Designing a minibinder against a bacterial enoyl-CoA hydratase

The target is a bacterial enoyl-CoA hydratase, with this sequence: MQTFPNLAAFTAHAGQELGTTDWVTISQEQIQQFAEATGDHQWIHLDTERAARESPYQTTIAHGFLTLSLAPRLLADVYGVESVKMAINYGANKIRFTNAVPSGSRLRMKAWLHHVEPQNANEESTGVRAIIECVFEVDGQQKPACVAELIMLLFE

The starting binder is: RKSLLDEIDNMTEEELLADIEKMRQQYQAVKARLAAEGELTAESIAHAQEFFRIILEQVYGGFSPEQLALLRTQFDAMFQ

Structure prediction before any mutation:
Amino acid sequence: MQTFPNLAAFTAHAGQELGTTDWVTISQEQIQQFAEATGDHQWIHLDTERAARESPYQTTIAHGFLTLSLAPRLLADVYGVESVKMAINYGANKIRFTNAVPSGSRLRMKAWLHHVEPQNANEESTGVRAIIECVFEVDGQQKPACVAELIMLLFE
Amino acid sequence: RKSLLDEIDNMTEEELLADIEKMRQQYQAVKARLAAEGELTAESIAHAQEFFRIILEQVYGGFSPEQLALLRTQFDAMFQ
């Protein structure tokens, strides 16, 4: 975890790595819950018997958006800015799902702070728009599972 | 450092062919496992091919028409 005292120190870190999370396990139960929450019940995510036989991974795979949805929680393990009073998951510029995440595999996220620019706030608050590239890696895979350029708004 | 998103969008033909070769090896492994278990049927082959086709479209479906033409040609050939 990398901690910055304020937005000026965070901004000065632009162009550098923020950190890497510990491994987390992506369980079939999580995949089932995500399918129920979103309505995406495609068989490649849920049919464990069929996937065990006919999948290259011998198991189901997670939804690409499940992997991406972990970013806000995982970013809290990567960095913090002590002066920030409000953080907003504003959006993403680009997202690519570049490899499967097999059920039961270990996933981690690396984050790079590519760019920071002033964000309009009132005259009594200071804000930035931070562009953070999030790279999701699966233990045992050479290529990332997801790469996303996320936009975070931070106000102190 | 240069964004990985830019690298993904600018994959070379050599890199794409390497990805297809890895998928081909994975598909042959699935077929071999099904055959060894006495489960290699027209239906199980079709299901395995469907899984690989879904992955192809998820990972590469937004690539240029030229890259997609190459991928689909090589992808179809790997089912032979």

All structures and binding outcomes here are computational predictions, and none has been measured.

When you put I55M and V59Q into the starting binder, predicted affinity rises. Both sit in helix 3. Q59 keeps the valine's contact with target T98 and adds a hydrogen bond to target K143, while M55 only grazes target Y57 and A100, where isoleucine rested against Y57. The new hydrogen bond is a plausible source of the gain, but the two substitutions are not tested separately. Both carry forward into the parent, the best design so far.

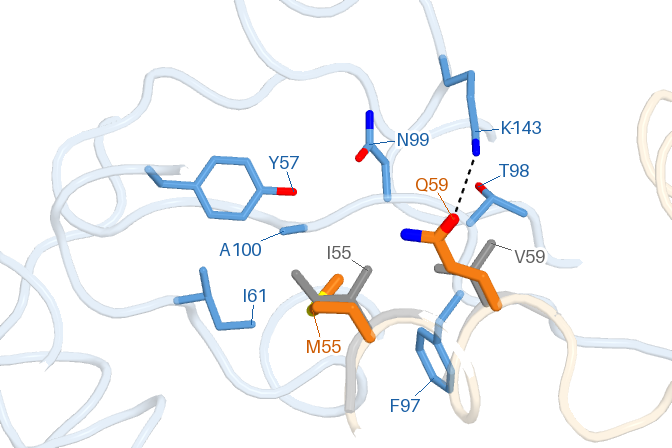
V59Q and I55M near target Y57, T98, A100 and K143, with old side chains in gray, new ones in orange and target residues in blue. These views use one predicted model apiece and draw its polar contacts as dashes; only those that persist from model to model count as bonds in the text.

Swap in R33Q, E50N and Q59N and the model gives a weaker binder. In helix 2, R33 hydrogen bonds to target Q58 and the backbone of target R53 and S55, while glutamine finds no lasting partner. N50 keeps the hydrogen bond to target W43 but no longer lies against it, and N59 loses the bond to target K143. Each side chain gets shorter, so lost reach may be the common problem.

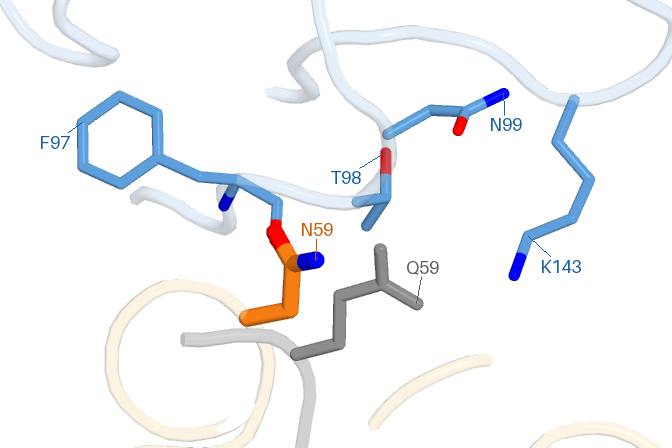
Q59N beside target F97, T98, N99 and K143.

On this prediction, D19E, R33D and A48D would make binding much weaker. No reliable complex emerges, so there are no new contacts to read. In the parent, D19 forms a salt bridge with target K143, R33 holds the target backbone, and A48 sits near target E54. Aspartate cannot donate arginine's hydrogen bonds, and at 48 it could repel E54, though both explanations are inferences.

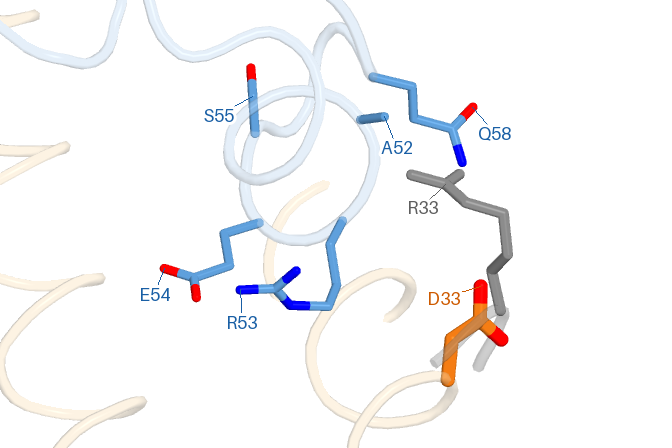
R33D with target R53, E54, S55 and Q58.

When you put E50L alone into the parent, predicted affinity falls sharply. The helix 3 glutamate both hydrogen bonds to target W43 and rests against it, whereas leucine makes no stable contact. Binder H47 also loses its hydrogen bond to target E54, and binder I8 its contact with target R96. A tryptophan may look like an invitation for a hydrophobic partner, but this one seems to want an acceptor for its ring NH.

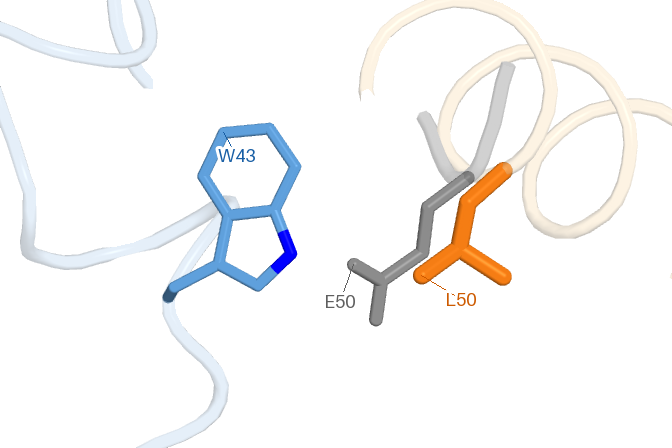
E50L next to target W43.

Swap in L5F, V30N and F52W and you get a weaker predicted binder. In helix 1, F5 keeps the leucine's contacts with target K94, R96, V147 and E149 and spreads to I95 and A148. N30 trades nonpolar contact with target E54 for a hydrogen bond to its backbone, and both N30 and W52 still touch target P56. Binder R33 loses its bond to the target S55 backbone. Broader contact does not guarantee a gain, and the culprit is unclear.

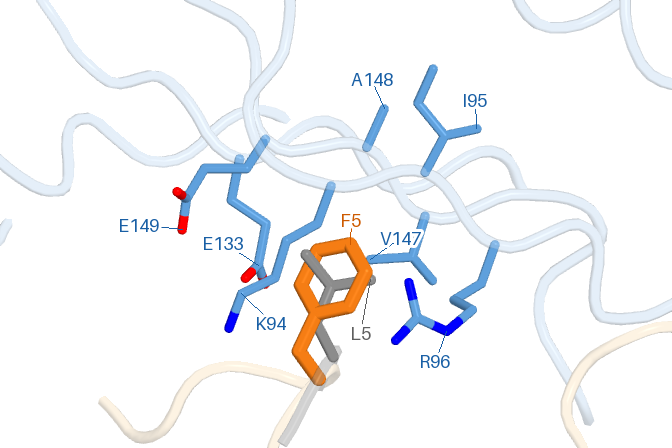
L5F with target K94, I95, R96, V147, A148 and E149.

On this prediction, F51M would make binding much weaker. From helix 3, the phenylalanine nestles among target W43, I44, S55, P56, Y57 and I61, and methionine retains only I44. Both side chains are hydrophobic, so the site probably needs the breadth and rigidity of the ring.

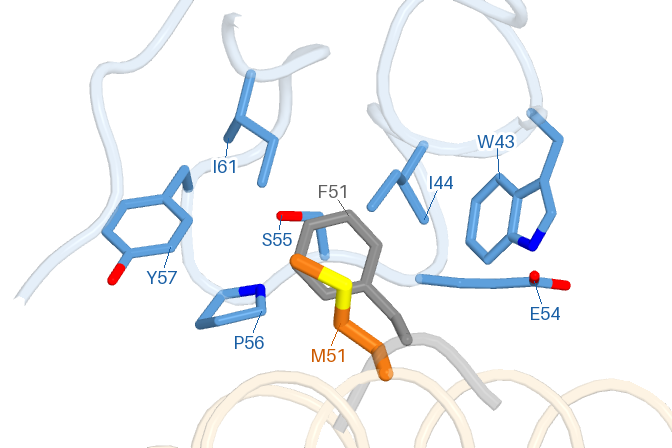
F51M among target W43, I44, S55, P56, Y57 and I61.

When you put I8T into the parent, computed affinity drops steeply. This helix 1 isoleucine lies across target R96, T98 and V147, but threonine touches only R96. It keeps the branched shape while being smaller and polar, which apparently leaves this patch poorly covered.

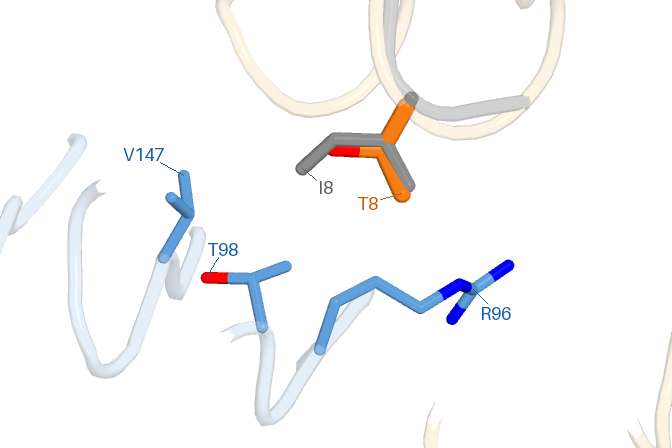
I8T beside target R96, T98 and V147.

Swap in L34V, E39N and Q58L and the binder is predicted to end up weaker. L34, in helix 2, leans on target R53, which the shorter valine only brushes. Loop position 39 is marginal to R53 both before and after. In helix 3, leucine loosens the contact Q58 had with target F97. The losses at 34 and 58 could both contribute.

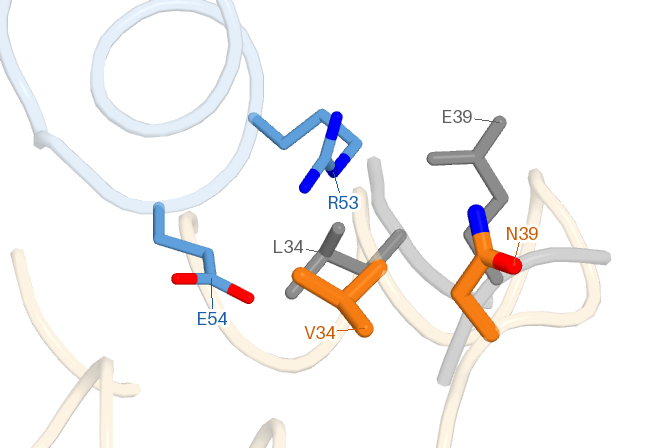
L34V and E39N near target R53 and E54.

On this prediction, I8V and A48P would make binding far weaker, and the model finds no dependable placement for the binder. Valine trims the side chain that covered target R96, T98 and V147, echoing I8T. Proline, near target E54, removes a backbone NH from the middle of helix 3 and may distort it. Either could be enough.

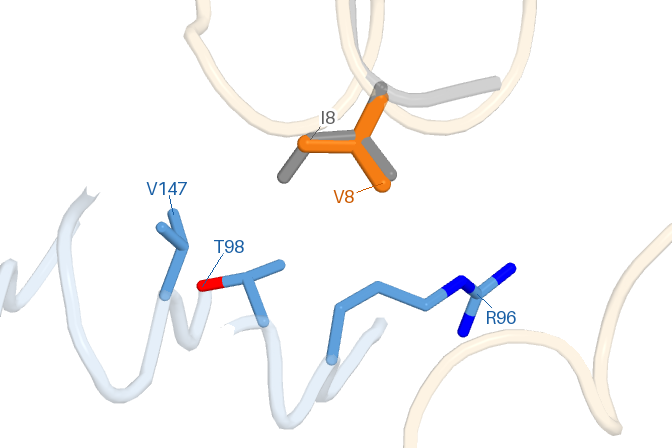
I8V with target R96, T98 and V147.

When you put H47Y into the parent, predicted affinity rises. The helix 3 histidine touched target R50 and E54 and hydrogen bonded to E54. Tyrosine gives up that bond but keeps both contacts and reaches target W43. Nearby, binder E43 gains a salt bridge with target R50, and binder A48 settles against target E54. The larger ring seems to seat this part of the helix better, and Y47 joins the parent.

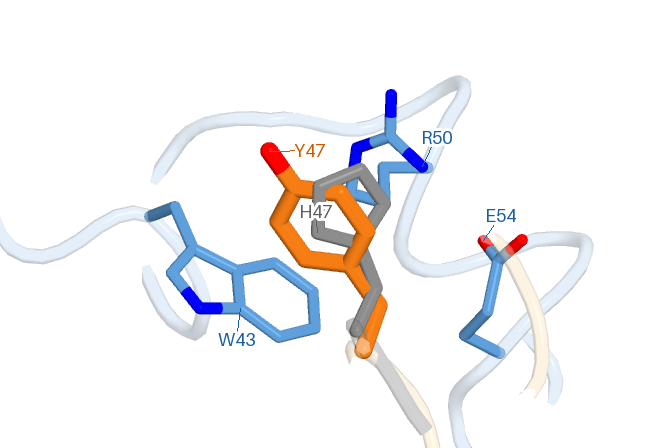
H47Y with target W43, R50 and E54.

Swap in L4E and M11K and the modelled binding is about the same as the parent's. Like leucine, E4 touches target V135 and V147 and hydrogen bonds to target E133 through its backbone, an interaction that needs no particular side chain. In the loop after helix 1, M11 had no regular partner, and K11 brings a positive charge near target K143. Binder Y60 loses a hydrogen bond to that lysine. Neither substitution is kept.

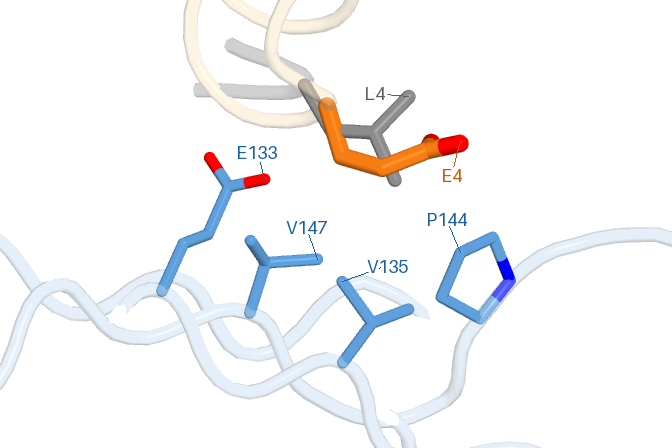
L4E near target E133, V135, P144 and V147.

On this prediction, E39D and E50I would weaken binding greatly, leaving no trustworthy complex to inspect. In the parent, E39 lies against target R53 and E50 hydrogen bonds to target W43. Isoleucine, like leucine earlier, cannot accept that bond, which makes it the likelier cause, although E39D may contribute.

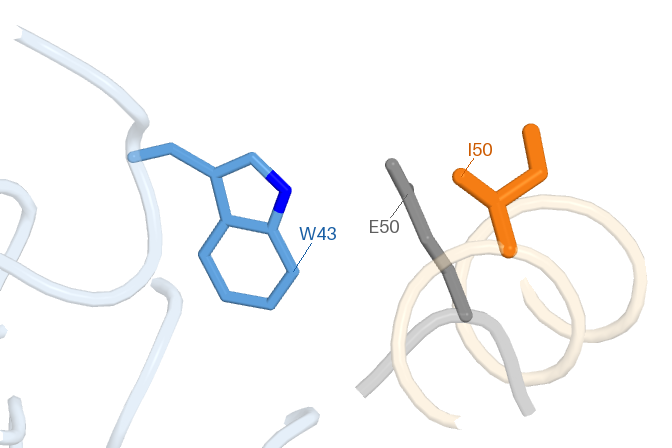
E50I next to target W43.

When you put L4F, Y47D and Q58Y into the parent, predicted affinity falls a long way. F4 keeps the leucine's contacts, and Y58 stays on target F97 while adding contact and a hydrogen bond with the backbone of target G64. D47 loses target W43 and, although it pairs with target R50, puts a negative charge beside target E54. Binder E50 also pairs with R50, while binder E43, A48 and Y60 lose their links to the target. Losing the ring at 47 is a reasonable suspect, and the new salt bridges do not rescue the design.

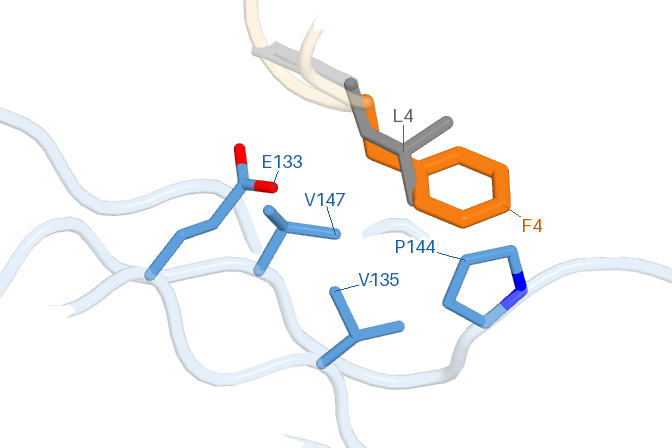
L4F near target E133, V135, P144 and V147.

Swap in E43N, E50S and Q58M and the prediction is a weaker binder. Neutral N43 cannot keep the salt bridge with target R50, and S50 scarcely reaches target W43. M58 preserves contact with target F97, while binder Y60 loses its bond to target K143. The shortened polar side chains on helix 3 look like the main cost.

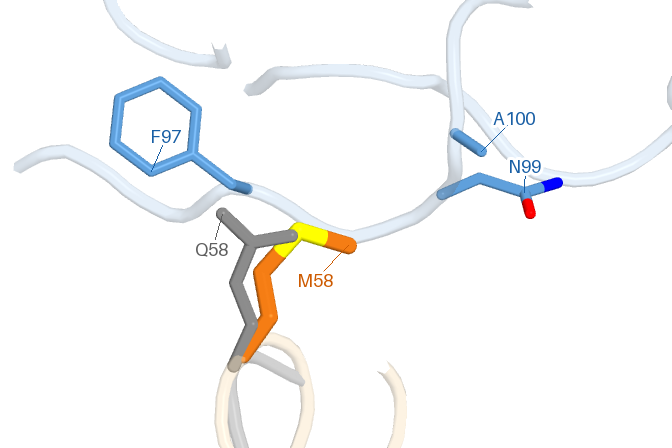
Q58M with target F97, N99 and A100.

On this prediction, M11K, K22V and F75L would make binding stronger. K11 again sits near the like charge of target K143, and neither position 22 in helix 2 nor 75 in helix 4 has a consistent target contact, before or after. Binder Q26 gains contact with target P56, while binder E50 stops resting against target W43 and binder Y60 loses its bond to K143. The contacts do not explain the gain, which might come from changes within the binder. All three carry forward.

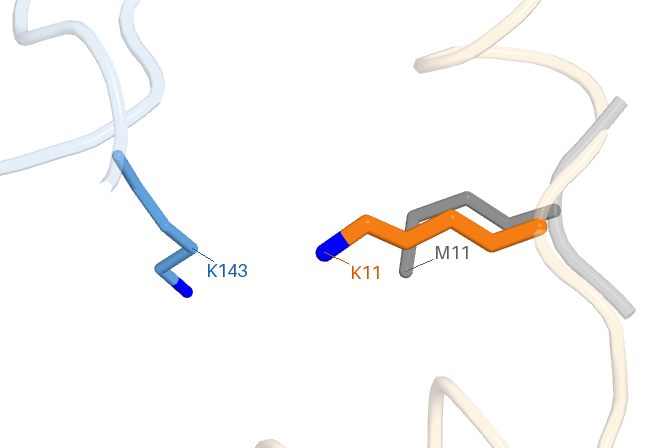
M11K near target K143.

When you put L4E, Q28R and E39L into the new parent, predicted affinity holds about level. E4 retains the same partners, position 28 in helix 2 stays clear of the target, and L39 leans on target R53 as glutamate did, suggesting that charge is optional there. Binder L5 gains a backbone hydrogen bond to target E133 and binder Y60 regains target K143, but binder D19 loses its salt bridge to that lysine. The parent stays.

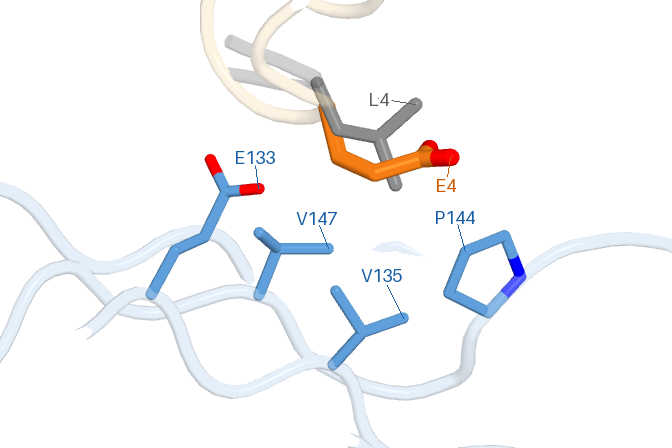
L4E with target E133, V135, P144 and V147.

Swap in Q49K and the binder is expected to bind much like the parent. Although position 49 is in helix 3, neither side chain engages the target, so the extra charge probably just faces solvent. It is not kept.

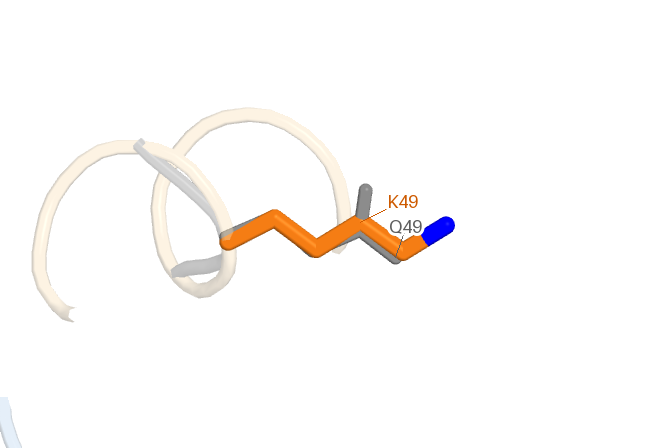
Q49K, with no target residue close enough to be drawn.

On this prediction, R1V and R33N would make binding far weaker. The N-terminal arginine lies against target W112 and forms a salt bridge with target E133, and valine does neither. N33 loses the hydrogen bonds to the target R53 and S55 backbone and only skims target Q58. Arginine's long reach and hydrogen bond donors appear useful at both sites, though the loss cannot be divided between them.

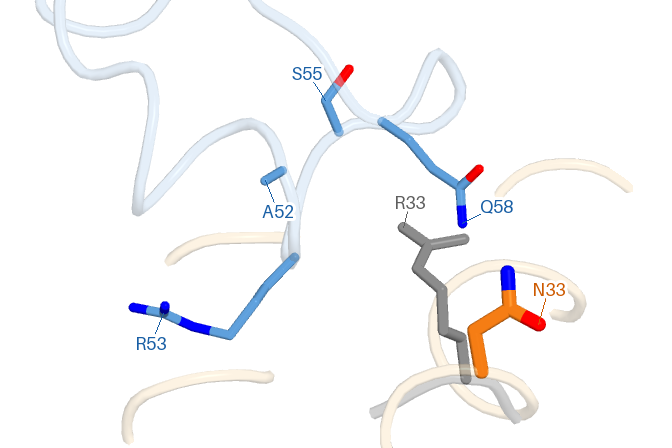
R33N with target A52, R53, S55 and Q58.

When you put L4E and F63Q into the parent, predicted affinity falls. E4 again keeps its contacts, and loop position 63 has no persistent target partner as either residue, but binder I54 slips off target I44. Since L4E appeared earlier in designs that held level, F63Q is the likelier cause, perhaps because the phenylalanine supports the binder's own fold.

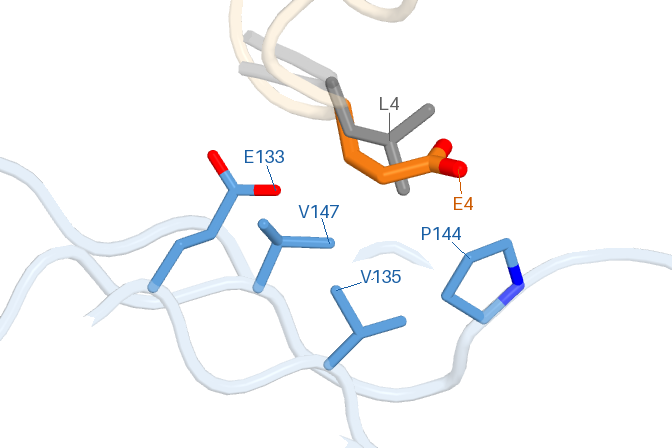
L4E beside target E133, V135, P144 and V147.

The best design comes from round 15 and combines M11K, K22V, H47Y, I55M, V59Q and F75L. It is predicted to bind far better than the starting binder, with a confidently modelled interface.

Its sequence is: RKSLLDEIDNKTEEELLADIEVMRQQYQAVKARLAAEGELTAESIAYAQEFFRIMLEQQYGGFSPEQLALLRTQLDAMFQ

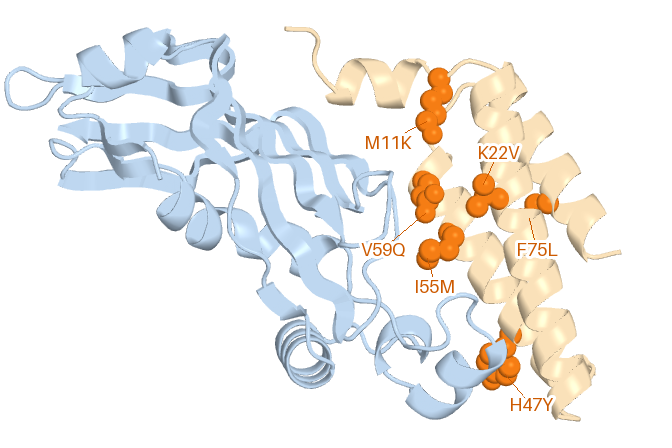
The whole final complex, with the target in pale blue, the binder in pale orange and side chains that differ from the start as orange spheres.

For this target, the predictions favor a binder that covers two areas. On the helix and loop surface running from target W43 to I61, they favor phenylalanine at binder position 51, tyrosine at 47 and glutamate at 50 to accept a hydrogen bond from W43. On the target's strands, they favor isoleucine at binder position 8 against T98 and V147. These four positions have the clearest support, because each was changed alone.

Grouped substitutions give softer support for arginines at binder positions 1 and 33, leucine at 34, glutamate at 43 opposite target R50, and the M55 and Q59 pair. Binder L5 and D9 also engage target K94 and R96, though D9 was never varied. Positions 4, 28, 39 and 49 tolerated at least one replacement.

The predictions argue against shrinking the hydrophobic anchors, putting an aliphatic side chain at 50 or shortening the polar residues that reach across the interface. Be wary of acids near target E54 and proline within helix 3, and check positions away from the interface too, since designs that changed them moved predicted binding in both directions.